A nanobody against a Halobacillus acetyltransferase

The target, a GNAT family acetyltransferase from Halobacillus: MIREAVIDDANNLAELMKTLGYPATENEMRRRLEVILPHNDFKTFVYDSTEGVIGMIGMSFSYAYHTDSPHVRVIAFVVDRKHQGEGVGRLLMKEAEQWSEVKGDKTIQLNSGNRKEREVTHKIYEGFGFVGKATGFYKKL

The starting nanobody binder: QVQLQESGGGLVQAGGSLRLSCAVSGITGGIYNAYWYRQAPGKQRELVAIIYDSGNTAYADSAKGRFTISRDNTKNTVYLQMDNLKPEDTAVYYCNALVYDEEYWGQGTQVTVSS

The two are predicted to dock like this:
Amino acid sequence: MIREAVIDDANNLAELMKTLGYPATENEMRRRLEVILPHNDFKTFVYDSTEGVIGMIGMSFSYAYHTDSPHVRVIAFVVDRKHQGEGVGRLLMKEAEQWSEVKGDKTIQLNSGNRKEREVTHKIYEGFGFVGKATGFYKKL
Amino acid sequence: QVQLQESGGGLVQAGGSLRLSCAVSGITGGIYNAYWYRQAPGKQRELVAIIYDSGNTAYADSAKGRFTISRDNTKNTVYLQMDNLKPEDTAVYYCNALVYDEEYWGQGTQVTVSS
């Protein structure tokens, strides 16, 4: 079942972040969720199953200087390894697209690393209709 | 089998109100998330309103302040209250819902707003 995330999902979401390659403690995840979940410019959906929370998609919304359309960026999208290929990701993505559409967005974006171990993930995003377009630049301050 | 049936459409004068209903039948559980779409002649179908399982709602800019989505889980029914209707609200309105992790659509109900 797709539902909005709640703060008590912190432990399950921390475990899902491990699958995404970003391990976190429950306490670290809870602190992040305390900022994210009440913020109107973020939206987080989970797939809640009889086995617990097995997938999530998290997004941010922002305005842009270069166009009138706002932007929605998928900032986390992960399904538990045991449940990949069961349609959970498609349900999560569909819900994200509906939220994006109602916010007036015509384009959903995400950033994914260019390293080799991300090539399978890039194919998954292409299957959802994403097209790779840009290089990210990062500067430590 | 799961079916969604819209009702409550019709002809109304500008400034008037209509209440659309979407009855969900063929289920023993509740409706999870529900959506109202509309499609005017020659235009793409557009999302108008969302109601989540939590009761939180979201609205397209064209609907904010005039339309209210709600539901009654005891009747498995989703509503769209439409106030201060304008001729540009003329469209076929479609109910959409997730039931048992599958997406279902109604057949639509016509709303016509005359000036």

The site combined a helical stretch of the target (L91, K94, E95, Q98, W99, E101, V102, K103) with strand residues (M1, I2, E4, K43, F45, Y47). All structures and binding effects described here were predicted by computer, and none was measured. Numbering is sequential along each chain, without an antibody scheme. Each variant was built on and compared with the template, the best design up to that point.

The first replacement was Y32D, in the binder's CDR1, where tyrosine rested against target M1. The variant was inferior by the score, and no reliable pose emerged. A charged carboxylate was probably a poor neighbor for the greasy methionine side chain.

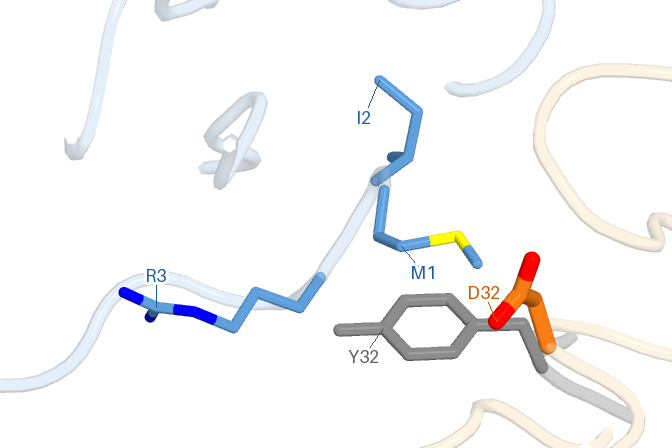
Y32D laid onto the template's pose near target M1, I2 and R3, with the old side chain gray, the new one orange and target residues blue. Each close-up shows one of several predicted models, with close polar atoms joined by dashes; a bond that most other predictions lack is treated as absent in the text.

Y32N exchanged the same tyrosine, with its M1 contact, for asparagine. By the score this was far superior, and it became the template. N32 still lay against M1, so the contacts alone did not explain the gain. A small, neutral side chain may have fitted better than either a ring or a charge.

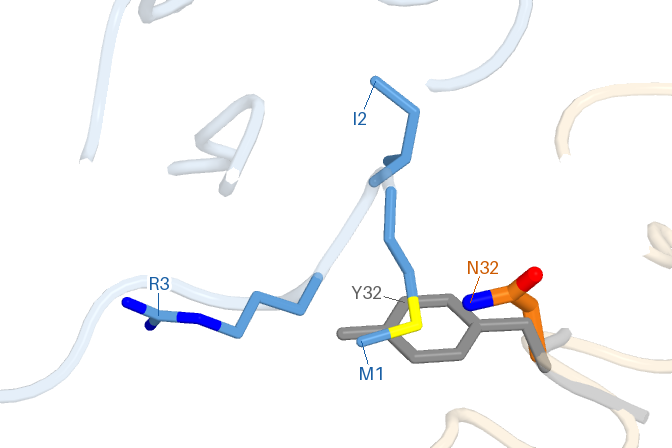
Y32N beside target M1, I2 and R3.

Y35M removed a CDR1 tyrosine that hydrogen-bonded to target E95 and Q98 and also pressed against Q98. The result was far inferior by the score, with no dependable pose. Methionine offers bulk but cannot donate a hydrogen bond, which likely left those polar groups short of a partner.

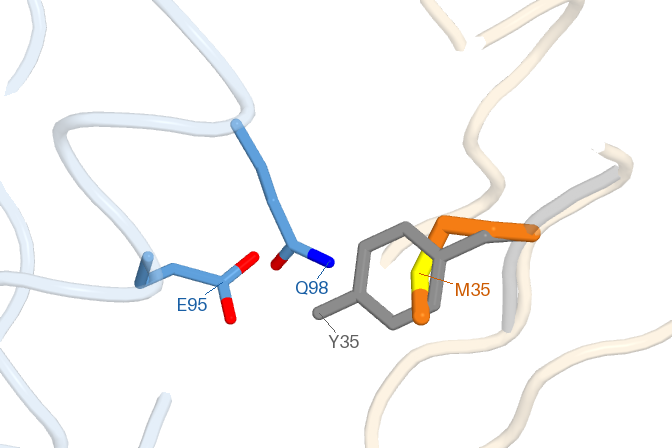
Y35M laid onto the template's pose, with target E95 and Q98.

Nearby in CDR1, N33L replaced an asparagine that hydrogen-bonded to target E95. This variant was far inferior by the score and could not be placed with confidence. Leucine is similar in size but nonpolar, so it presumably covered the glutamate without satisfying it.

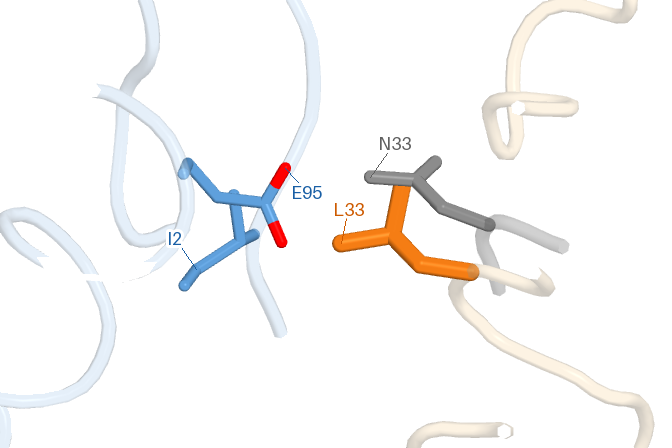
N33L with target I2 and E95.

Y35F took only the hydroxyl from the binder tyrosine that bonded to target E95 and Q98. The score marked it far inferior, and its pose was uncertain. Because the ring remained, this comparison pointed to the hydroxyl's hydrogen bonds as a key part of the tyrosine's role.

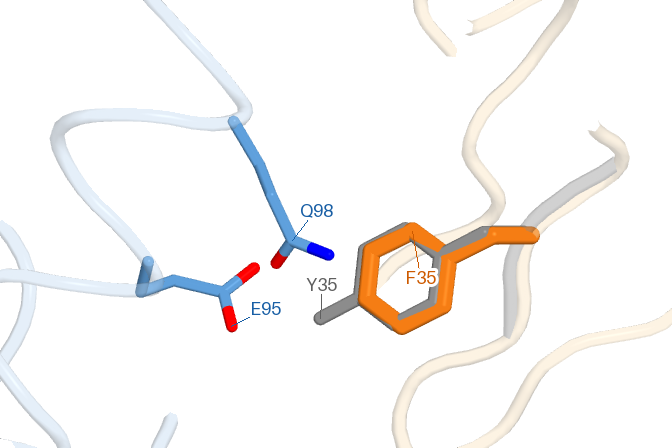
Y35F laid onto the template's pose, with target E95 and Q98.

In CDR3, N96S shortened an asparagine that only grazed target Q98 in this template. The two designs were comparable by the score, so the template stayed. S96 had no persistent target contact, while binder E103 gained a hydrogen bond to Q98. Either the asparagine contributed little or the new bond compensated.

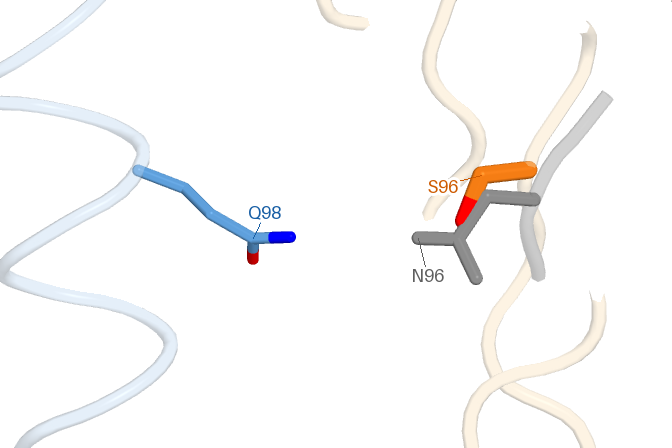
N96S near target Q98.

I50F put a ring in place of a CDR2 isoleucine nestled against target Q98 and V102. It proved far inferior by the score, yielding no trustworthy pose. Both residues are hydrophobic, so shape was the likely problem: the longer, rigid phenylalanine may not have fitted against the helix.

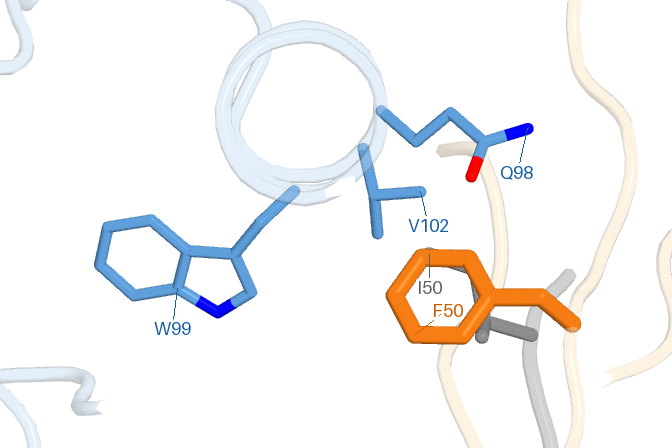
I50F with target Q98, W99 and V102.

Y35S swapped the tyrosine bonded to target E95 and Q98 for a small hydroxyl-bearing residue. By the score it was far inferior, and the pose was unresolved. Serine was probably too short to reach either partner. Together with methionine and phenylalanine, it suggested that this position needed a hydroxyl held out at the length of a ring.

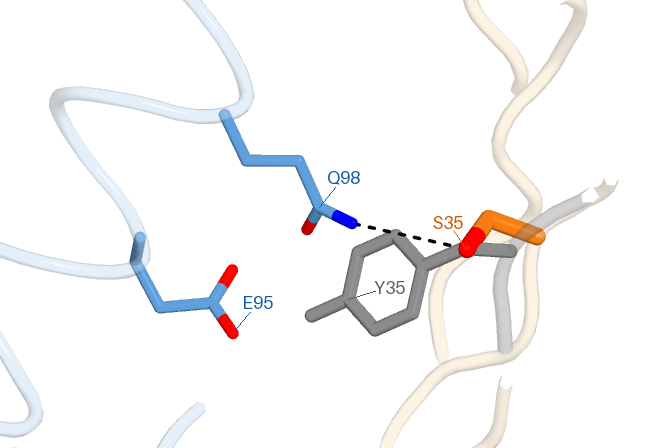
Y35S with target E95 and Q98.

D101L changed a CDR3 aspartate that hydrogen-bonded to target Y47 and lay against both Y47 and L91. The variant came out far inferior by the score and lacked a credible pose. Although those neighbors are largely hydrophobic, leucine cannot accept a bond from the tyrosine hydroxyl, and extra nonpolar surface apparently did not make up for that.

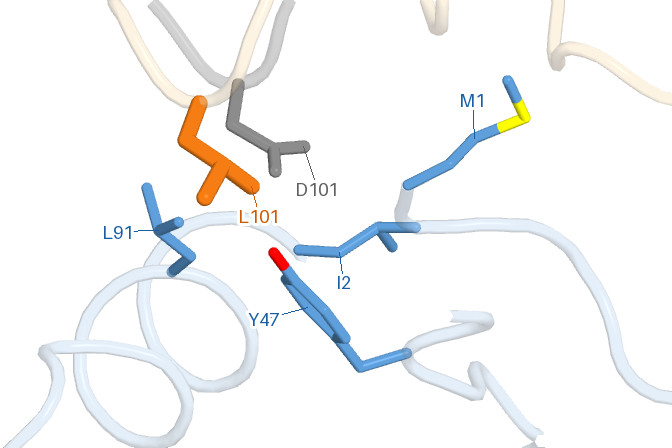
D101L with target M1, I2, Y47 and L91.

A58V enlarged a CDR2 alanine that scarcely reached target V102. This was superior by the score and was carried forward, making the template Y32N+A58V. V58 now sat against V102. Its added methyl groups probably closed a small gap, pairing two nonpolar side chains.

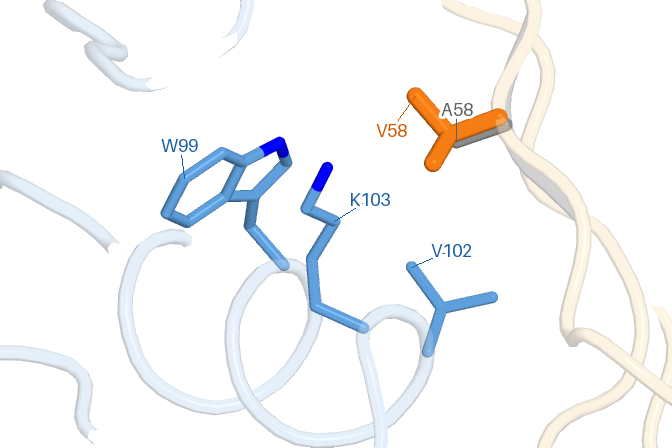
A58V with target W99, V102 and K103.

Next door, Y59H replaced a binder tyrosine that only brushed target V102. The score was essentially unchanged, and the template was kept. Histidine made equally faint contact, suggesting that this position lay at the margin of the interface.

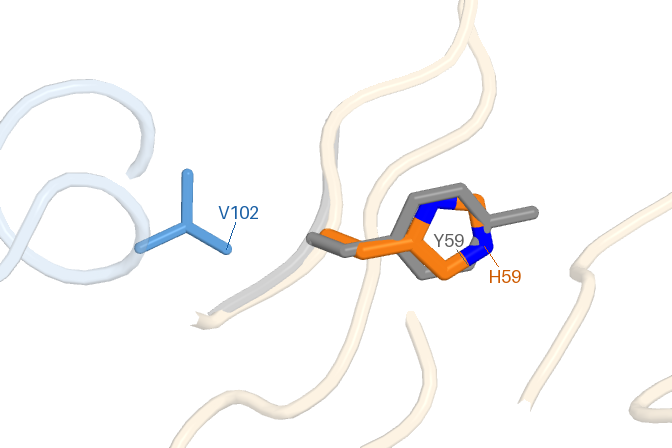
Y59H near target V102.

Y52R altered a CDR2 tyrosine that lay across target E4, K43 and F45. Far inferior by the score, the variant had no convincing pose. Arginine might in principle pair with E4, but it would also bring positive charge near K43 and give up the aromatic ring beside F45. Either could have contributed.

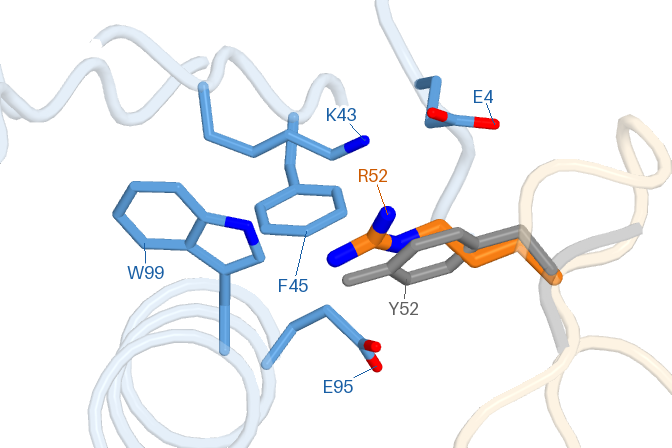
Y52R laid onto the template's pose, with target E4, K43, F45, E95 and W99.

E103W replaced a CDR3 glutamate that formed a salt bridge with target K94. The variant was superior by the score, and the template became Y32N+A58V+E103W. W103 spread over L91, K94 and Q98 and hydrogen-bonded to Q98. Elsewhere, binder Y35 settled against target E95, while binder L47 lost a backbone hydrogen bond to target E101. Exposed salt bridges often contribute little because water competes for both charges, so a broad ring covering leucine and the lysine's carbon chain plausibly offered more.

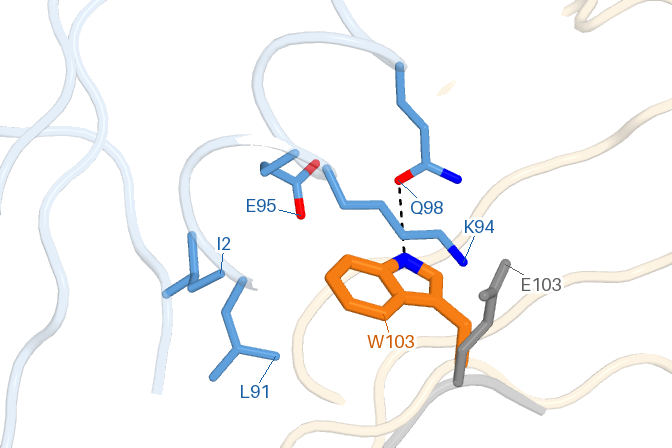
E103W with target I2, L91, K94, E95 and Q98.

G30R added a long, charged side chain at a CDR1 glycine with no lasting target contact. It was about level by the score and was not adopted. R30 found no steady partner either, probably remaining in solvent. Binder N32 lost its packing against target M1, with little apparent cost.

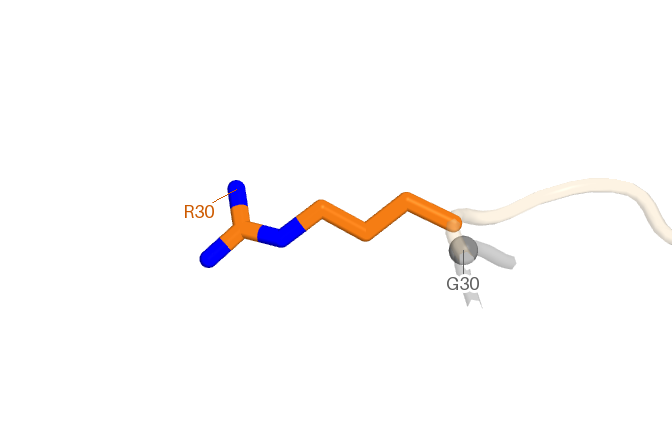
G30R, with no target residue close enough to be drawn.

N32D changed the binder asparagine that, in the current template, both touched target M1 and hydrogen-bonded to the backbone of I2. The score rated it far inferior, and no firm pose was found. Aspartate has nearly the same shape but carries a charge and lacks the amide donor. As with Y32D, the likely lesson was that a carboxylate suited this spot less well than either neutral residue.

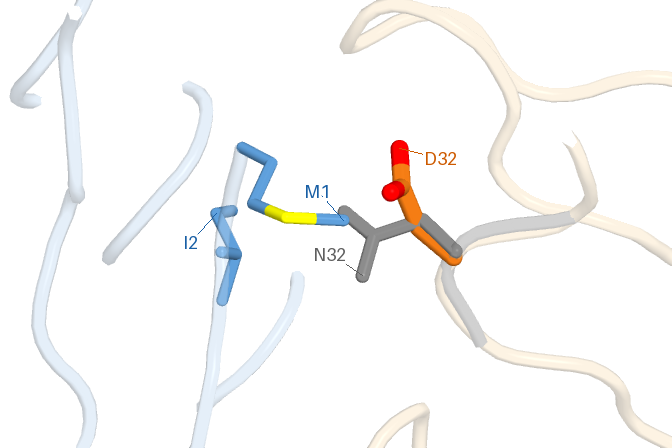
N32D laid onto the template's pose, with target M1 and I2.

W103Y put a smaller ring in place of the binder tryptophan that covered target L91, K94 and Q98 and bonded to Q98. The variant was roughly equivalent by the score, so tryptophan stayed. Y103 leaned on K94 and hydrogen-bonded to E95 instead. An aromatic ring with a hydrogen-bond donor seemed able to serve here in more than one arrangement.

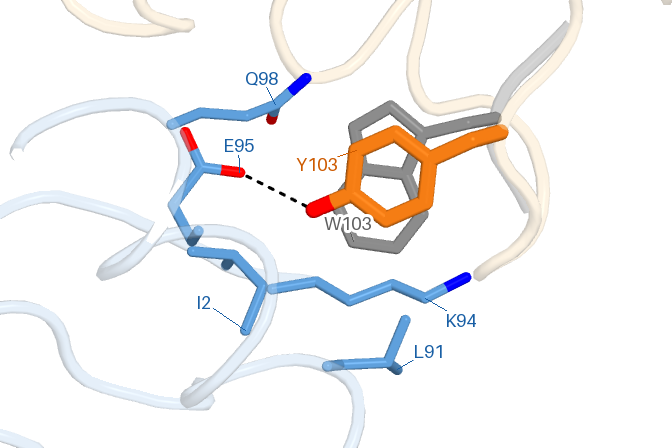
W103Y with target I2, L91, K94, E95 and Q98.

The best design overall was Y32N+A58V+E103W, far superior to the start by the score and with a confidently predicted interface.

Its sequence was: QVQLQESGGGLVQAGGSLRLSCAVSGITGGINNAYWYRQAPGKQRELVAIIYDSGNTVYADSAKGRFTISRDNTKNTVYLQMDNLKPEDTAVYYCNALVYDEWYWGQGTQVTVSS

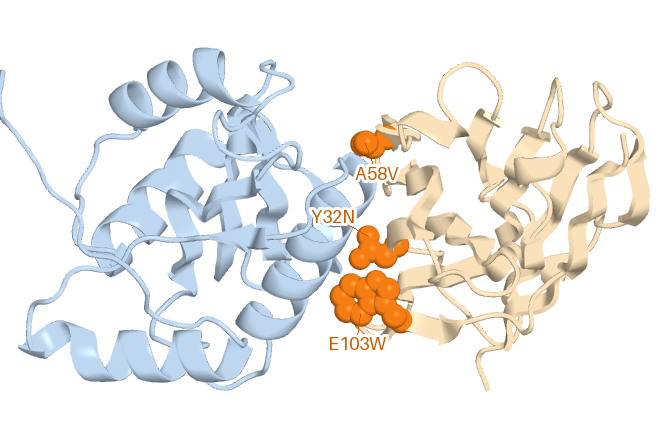
The whole final complex, with the target pale blue, the binder pale orange and side chains that differ from the start as orange spheres.

Taken together, the predictions favored a polar center with well-fitted nonpolar surfaces around it. At the center, target E95 and Q98 called for hydrogen-bond partners of the right reach, especially binder N33 and Y35. Binder Y37 and N96 also bonded to Q98, though Y37 was never varied and N96 tolerated serine. Target V102 was best served by compact hydrophobic residues, binder I50 and V58, and the surface around target K94 by an aromatic residue at binder position 103.

Along the target's strands, the predictions favored neutral binder N32 beside M1 and I2, binder D101 as a hydrogen-bond acceptor for Y47, and the ring of binder Y52 over E4, K43 and F45. Binder S54 and N56 added untested hydrogen bonds to target E4. They disfavored aspartate at binder position 32, leucine at 33 or 101, loss of the hydroxyl or its reach at 35, a bulky ring at 50 and arginine at 52. The replacements tried at peripheral positions 30 and 59 made little difference to predicted binding.